Client: Which surface does the binder cover? The target is a lipoyl-binding domain-containing protein from Sphingomonadaceae: MSSTEIRVPDGIADEETEIVVANWLVDEGDHVDADDVVCELMVTKVTFEVPAPASGVLQQRASVEDIVAVGDLLGVIVAE

The starting design is a 65-residue minibinder: SVKRRKAVIRALNTEALYLYRKKGLTPENRALFRSFYDEVQALMKQLRFDEAERAYEDFVRKLFQ

Predicted structure:
């Protein structure tokens, strides 16, 4: 079984600006295809879409309202 | 369409998060936000979009009372 990590992308906020998990678009345990948007992050009032890096089953590892930083783990996609 | 209704609800969820954080990260406000978000997610799974929009309106009312 292989898995691919979903991490907070760089370039969406400077180091002093909080990044907040705003939405999950895919439920825990549901299938996703690569490039499907799975999560939205909010920086101040602007949202950024996070695409699935691979196809598989989503495991959510961050929760809505969590404050996160570049490189933090948001979720894992487990290959079917 | 279902896709458009889901996009509207996601925008309301983002607005709710913004408003909650702007109003203040108190335990009471967090409980209001968490209850709202969890309710909306359950309603969206059932495609009950009108109820999800009303939940947003109720949340705003409670947050600012």
């Amino acid at each position: 079984m292989s898995s691919t990590e979903i991490r907070v992308p760089d370039g969406i906020a400077d180091e002093e600006t909080e990044i907040v998990v705003a939405n999950w678009l895919v439920d825990e345990g549901d299938h996703v295809d690569a490039d499907d948007v799975v999560c939205e992050l909010m920086v101040t009032k602007v949202t950024f879409e996070v695409p699935a890096p691979a196809s598989g089953v989503l495991q959510q590892r961050a929760s809505v309202e969590d404050i996160v930083a570049v490189g933090d783990l948001l979720g894992v996609i487990v290959a079917e | 369409s279902v896709k458009r209704r889901k996009a509207v609800i996601r925008a309301l969820n983002t607005e709710a998060l913004y408003l909650y954080r702007k109003k203040g990260l108190t335990p009471e406000n967090r409980a209001l936000f968490r209850s709202f978000y969890d309710e909306v997610q359950a309603l969206m799974k059932q495609l009950r979009f009108d109820e999800a929009e009303r939940a947003y309106e109720d949340f705003v009312r409670k947050l600012f009372q």

Consultant: Its first helix lies across the target's strand residues V20, A22, N23 and M42, and its second meets the loop carrying V64 and E65. Every structure and outcome here is a prediction, with no measured affinity behind it.

Client: What does Y20N do? The binder's Y20 hydrogen-bonds to target E65.

Consultant: It is predicted to destabilize the complex greatly. Asparagine only grazes E65, probably being too short, and several other contacts rearrange.

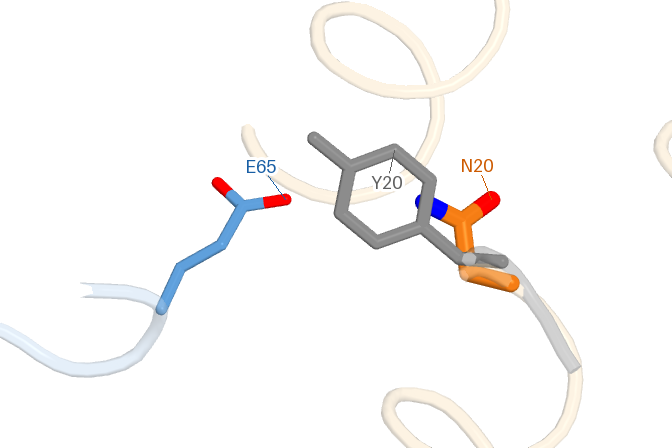
Y20N beside target E65, with the old side chain gray, the new one orange and target residues blue. Here and below, any dashes link polar atoms that lie close in one sampled model; the text counts only contacts that most of the models share.

Client: And R10K+R30K+R34K? These arginines meet the target at N23 and L25, at E65, and at the V64 backbone, respectively.

Consultant: Expect a much weaker binder. K10 keeps only the L25 contact, K30 hardly reaches E65, and K34 has no steady partner. Charge alone seems insufficient without arginine's reach and multiple hydrogen-bond donors, though the three effects cannot be separated.

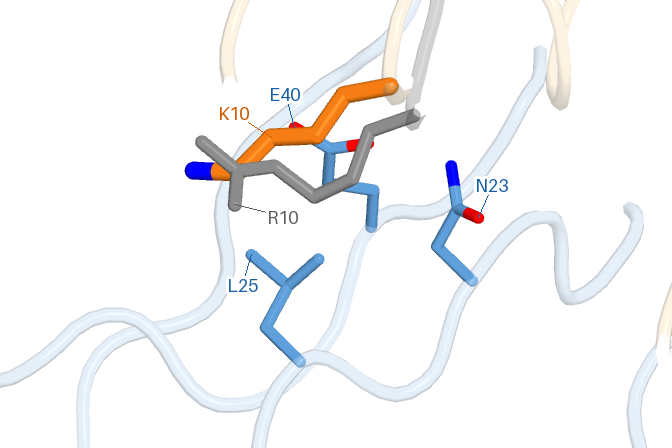
R10K with target N23, L25 and E40.

Client: What about I9V, at a first-helix position with no lasting target contact?

Consultant: Predicted binding is essentially unchanged. Valine makes no contact either, and the starting design remains the template, the one each mutant is built on and compared with.

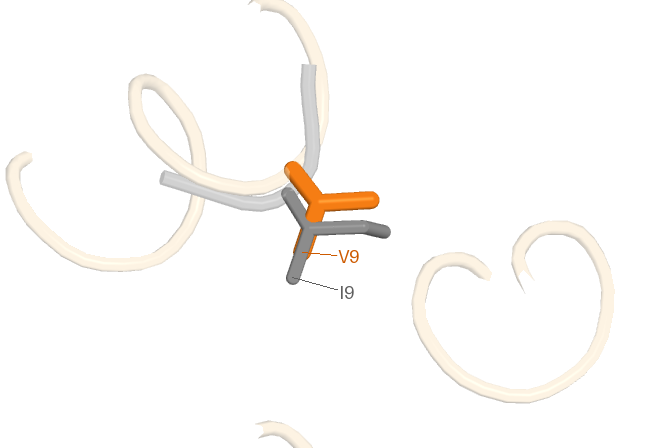
I9V, with no target residue close enough to show.

Client: Y18E+R21W+R34I? Y18 rests on target M42 and K45, R21 pairs with target E18 and touches V20, and R34 bonds to the V64 backbone.

Consultant: This mutant is far less likely to bind, by the model, and has no reliable placement. Losing ring packing, a salt bridge and a hydrogen bond could each contribute.

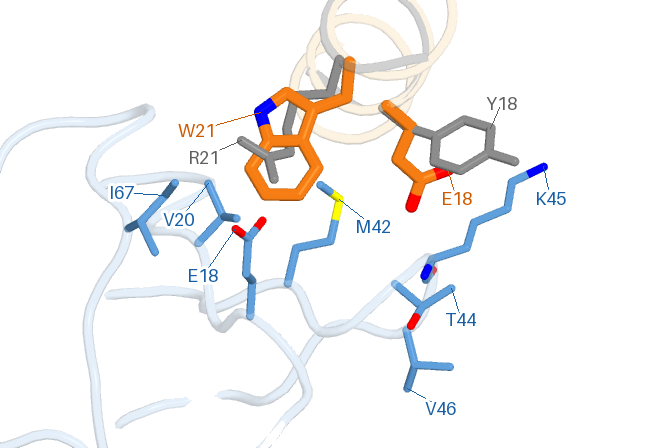
R21W and Y18E near target E18, V20, M42 and K45.

Client: F33I? That second-helix ring lies against target V64.

Consultant: The complex is predicted to be severely destabilized, with no dependable binding arrangement. Isoleucine is also hydrophobic, so the ring's shape or reach probably matters.

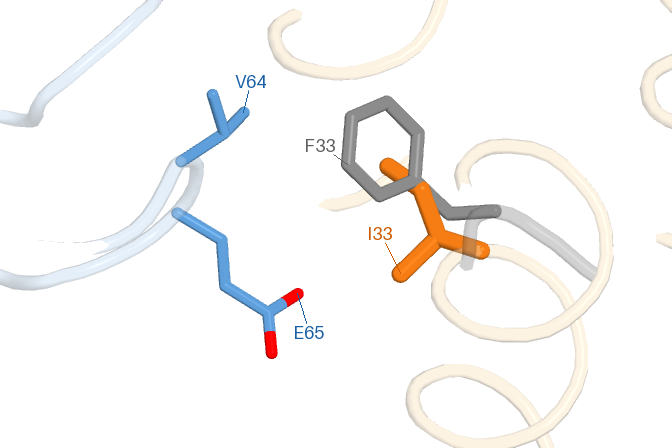
F33I with target V64 and E65.

Client: L17Q? The leucine sits among target V20, A22, M42 and E65.

Consultant: A far weaker binder is expected, and its position becomes uncertain. A polar amide presumably suits this largely nonpolar patch poorly.

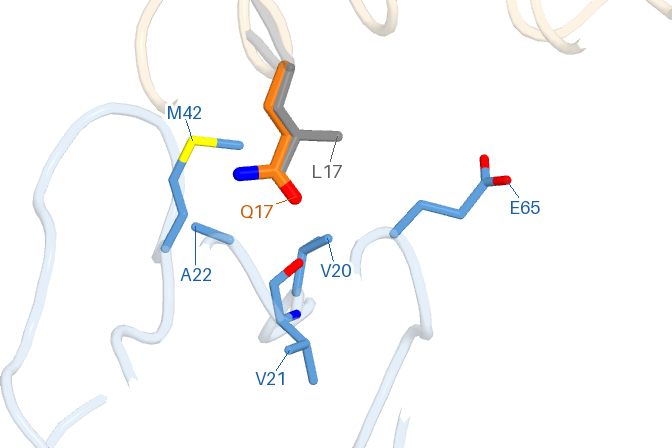
L17Q with target V20, A22, M42 and E65.

Client: T14Y+R21V+Y37I? T14 bonds to target N23 and touches M42 and T47, R21 meets E18 and V20, and Y37 contacts the W24 backbone and V64.

Consultant: By the model, binding becomes much less likely, and no convincing complex emerges. Crowding at 14 is plausible, but a salt bridge and a ring are removed too.

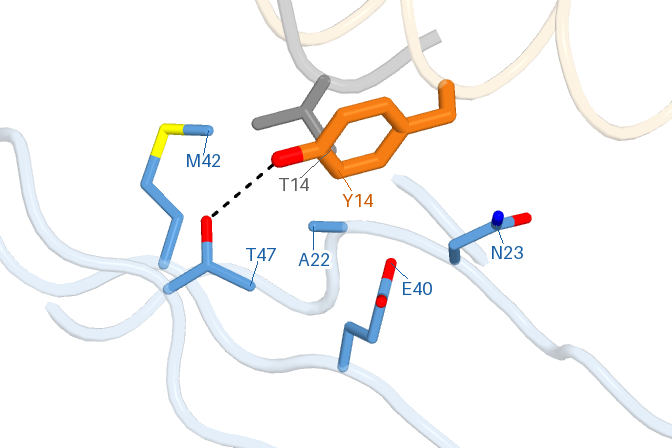
T14Y with target N23, M42 and T47.

Client: R10Q+L17E+Y37W? R10 meets target N23 and L25, L17 the nonpolar patch, and Y37 both W24 and V64.

Consultant: Together they are predicted to destabilize the complex sharply, leaving its geometry unresolved. Given L17Q, a charge at 17 is suspect, although this mutant does not isolate it.

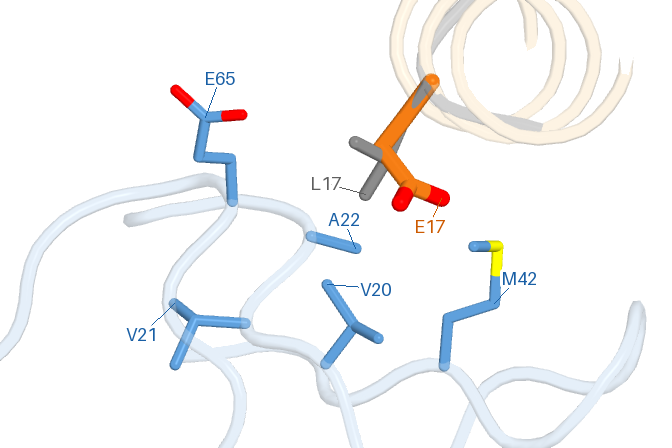
L17E with target V20, A22 and M42.

Client: T14N+E15Y+R30N? T14 touches target N23, M42 and T47, E15 brushes K45, and R30 forms a salt bridge with E65.

Consultant: The expected result is a much weaker binder that cannot be placed with confidence. Asparagine may pack poorly at 14 and cannot supply the charge at 30, but individual effects are unknown.

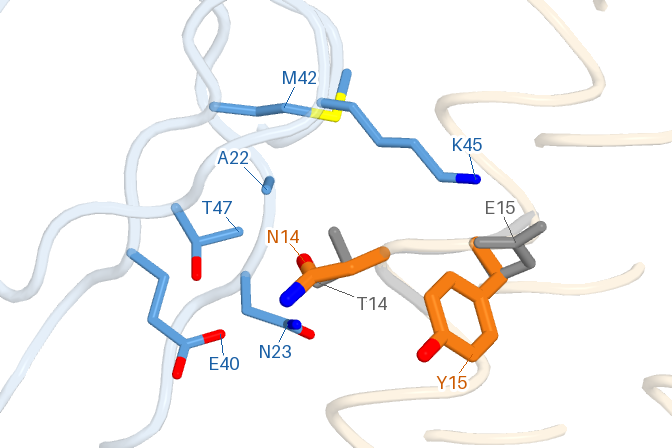
T14N and E15Y near target N23, M42 and K45.

Client: T14V alone? It removes the hydroxyl that bonds to target N23.

Consultant: That is predicted to stabilize the complex, and it becomes the template. Valine loses the hydrogen bond but still lies against M42 and T47. A methyl group probably suits the methionine better, with little change in shape.

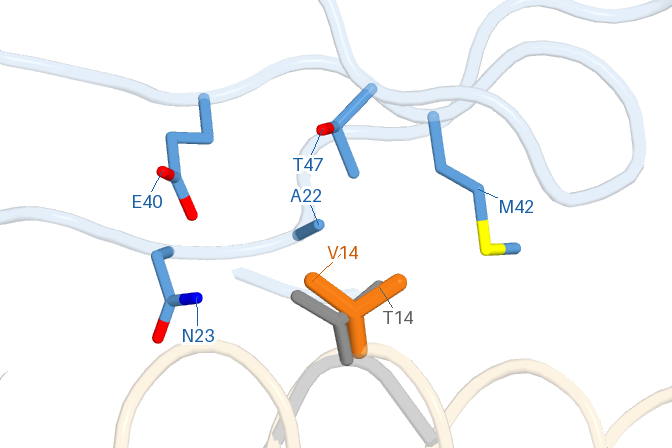
T14V with target N23, M42 and T47.

Client: R34W? The arginine bonds to the target's V64 backbone.

Consultant: The mutant is far less likely to bind, by the model, with no trustworthy placement. A rigid indole probably cannot reproduce arginine's flexible reach toward this acidic loop.

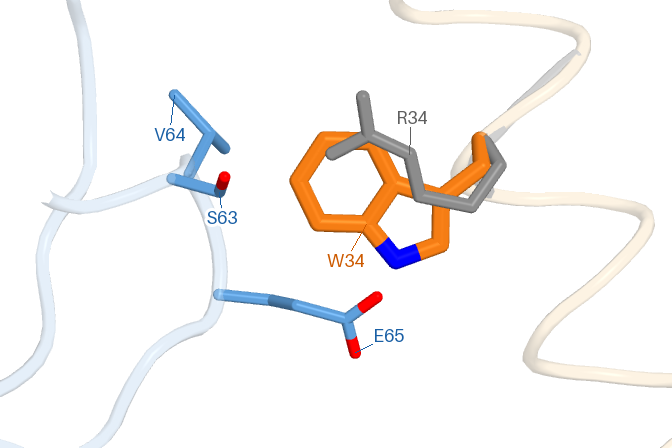
R34W with target S63, V64 and E65.

Client: E15D+Y18Q+R21H? In this template E15 pairs with target K45, Y18 covers M42, T44 and K45, and R21 meets E18 and V20.

Consultant: Substantial destabilization is predicted. Q18 touches M42 and bonds to the K45 backbone, H21 keeps V20, and R34 gains a salt bridge to E65. However, the bridges at 15 and 21 both disappear, perhaps because the replacements are shorter.

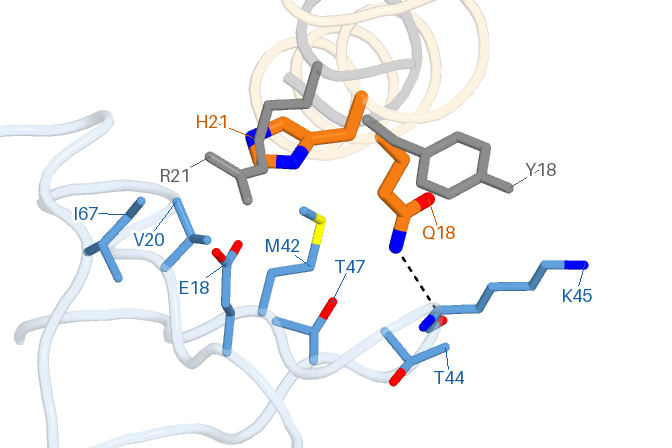
Y18Q and R21H near target E18, V20, M42 and K45.

Client: V14F? The valine nestles against target M42 and T47.

Consultant: It is expected to be a far weaker binder, with no settled position. The space likely fits a small hydrophobic group but not a ring.

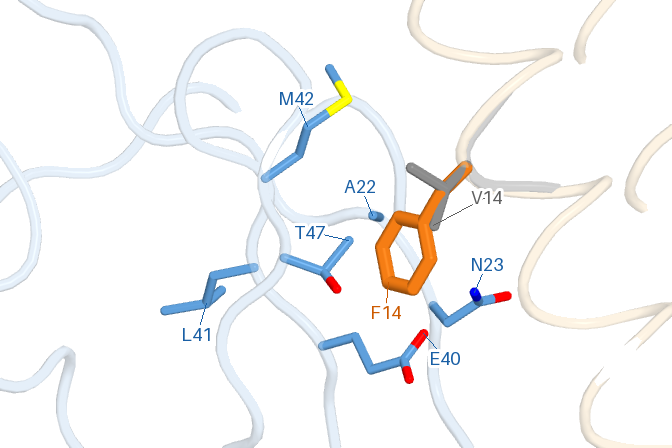
V14F with target N23, M42 and T47.

Client: L17D, where leucine meets target V20, A22, M42 and E65?

Consultant: Binding is much less likely, by the model, and no credible arrangement appears. Burying a carboxylate near E65 should be costly, and every polar replacement at 17 has accompanied a large predicted loss.

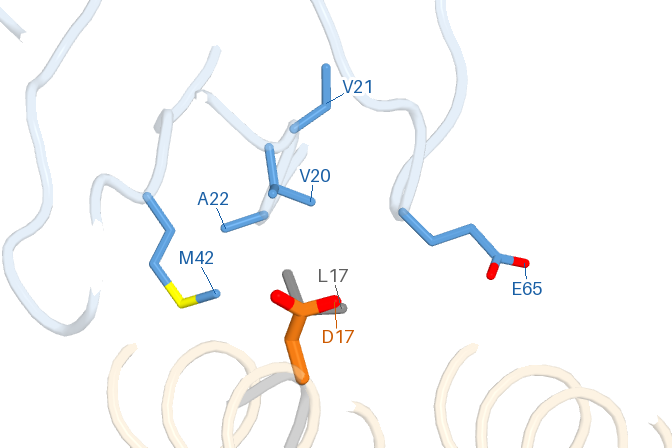
L17D with target V20, A22, M42 and E65.

Client: Y37H? The tyrosine bonds to the target's W24 backbone and leans on V64.

Consultant: This one is expected to be a stronger binder and takes over as the template. Histidine keeps V64 and drops the W24 bond. R34 gains a salt bridge to E65, while binder K45 loses one to target D27. A smaller ring may let the helix settle differently.

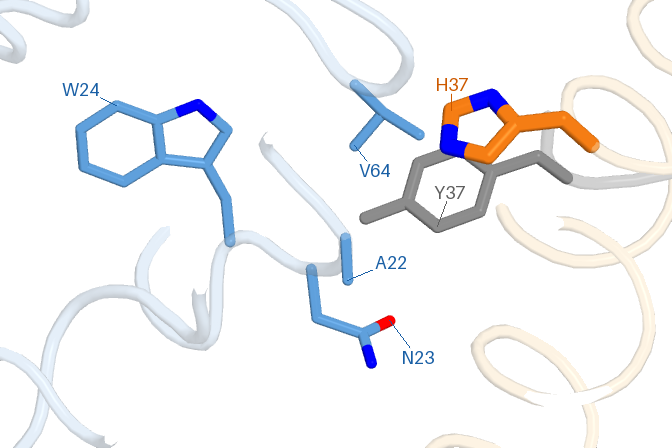
Y37H with target N23, W24 and V64.

Client: D38G, in the second helix, where aspartate has no steady target partner?

Consultant: Predicted stability stays about level, so the template keeps D38. Glycine makes no contact, and R34 loses its bond to the V64 backbone at little apparent cost.

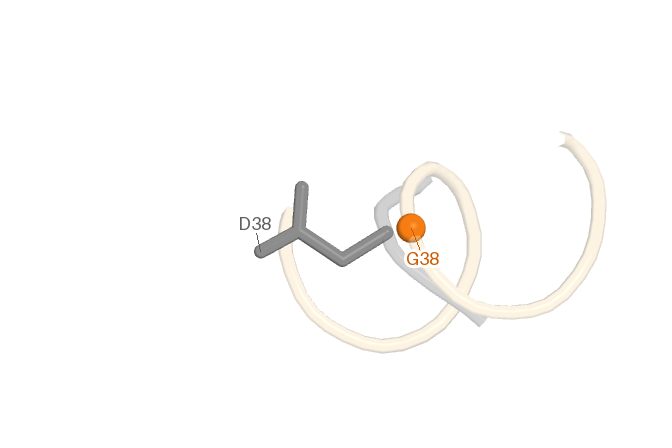
D38G, with no target residue near enough to show.

Client: L25V+F33Y+H37F? The binder's L25 is a loop residue without lasting target contact, while both rings touch target V64.

Consultant: The combination is more likely to bind, by the model, and is the new template. F37 stays on V64, Y33 now lies against E65, V25 makes no steady contact, and V14 loses target T47. The rings may cover the loop better, but no single replacement can be credited.

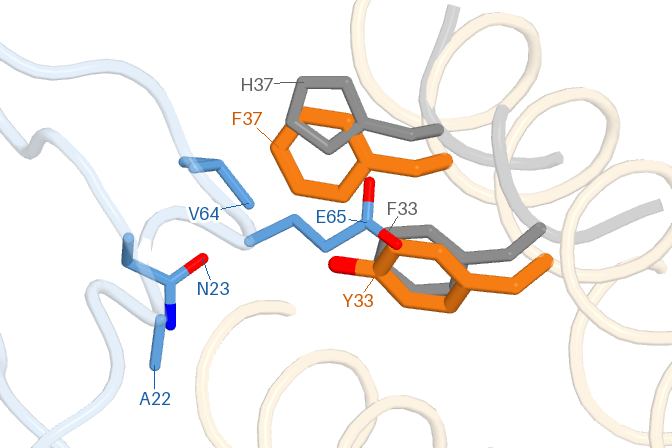
F33Y and H37F with target A22, N23, V64 and E65.

Client: Y20L+Y33F+D38G? Both tyrosines touch target E65, Y20 with a hydrogen bond, and D38 has no steady partner.

Consultant: These are predicted to destabilize the complex heavily. L20 scarcely meets E65, F33 returns to V64, and R34 loses its backbone bond, although V14 and L17 pick up contacts with T47 and E65. Since D38G was neutral earlier and Y20N costly, losing Y20 is the likeliest cause.

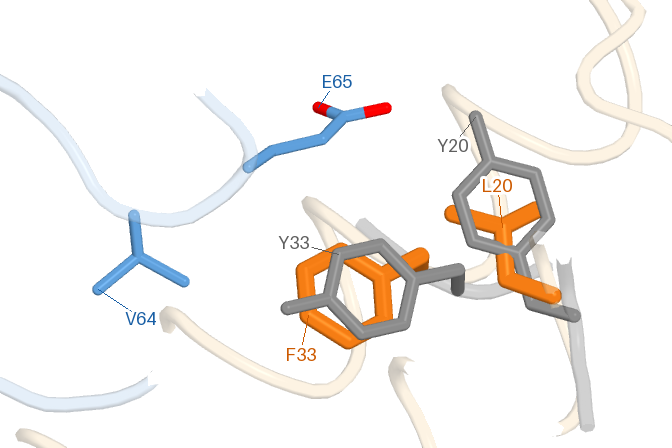
Y33F and Y20L with target V64 and E65.

Client: Y18E by itself? The ring spans target M42, T44 and K45.

Consultant: A much weaker binder is expected, with no reliable placement. Glutamate could in principle pair with K45, but that apparently cannot replace broad aromatic packing.

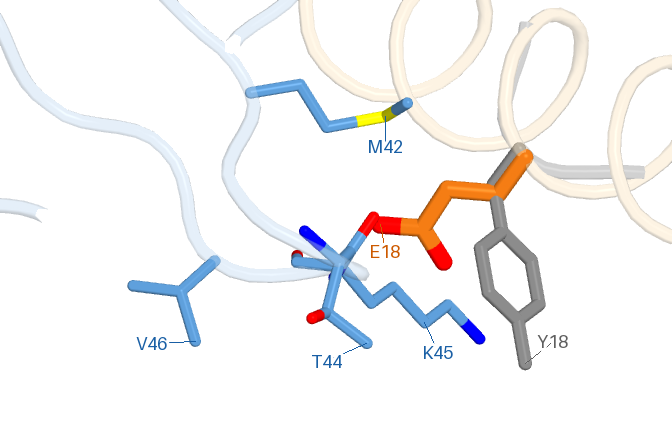
Y18E with target M42, T44, K45 and V46.

Client: Which design comes out best?

Consultant: The one carrying T14V+L25V+F33Y+Y37F relative to the start: SVKRRKAVIRALNVEALYLYRKKGVTPENRALYRSFFDEVQALMKQLRFDEAERAYEDFVRKLFQ

It is expected to be a far stronger binder than the starting design, and its interface is predicted with confidence.

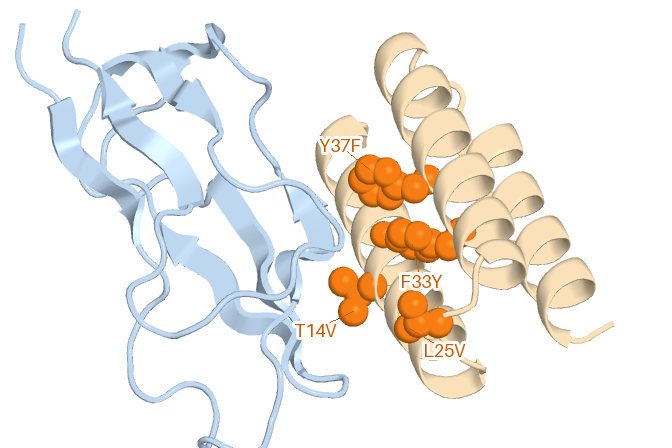
The final complex, with the target pale blue, the binder pale orange and the changed side chains as orange spheres.

Client: So what does this target want from a binder?

Consultant: The predictions favor a closely fitted nonpolar center: leucine at 17 over target V20, A22 and M42, a small hydrophobic valine at 14, and tyrosine at 18 across M42, T44 and K45. At the V64–E65 loop they favor Y20 bonding to E65, aromatic rings at 33 and 37, and arginine at 34.

Around that center, the best design pairs R10, R21 and R30 with target E40, E18 and E65, and E15 with target K45, though these positions were changed only in combinations. Its N13 bonds to target N23. The predictions argue against polar groups at 17, bulk at 14 or 34, loss of the rings at 18, 20 or 33, and replacing the interface arginines wholesale with lysines.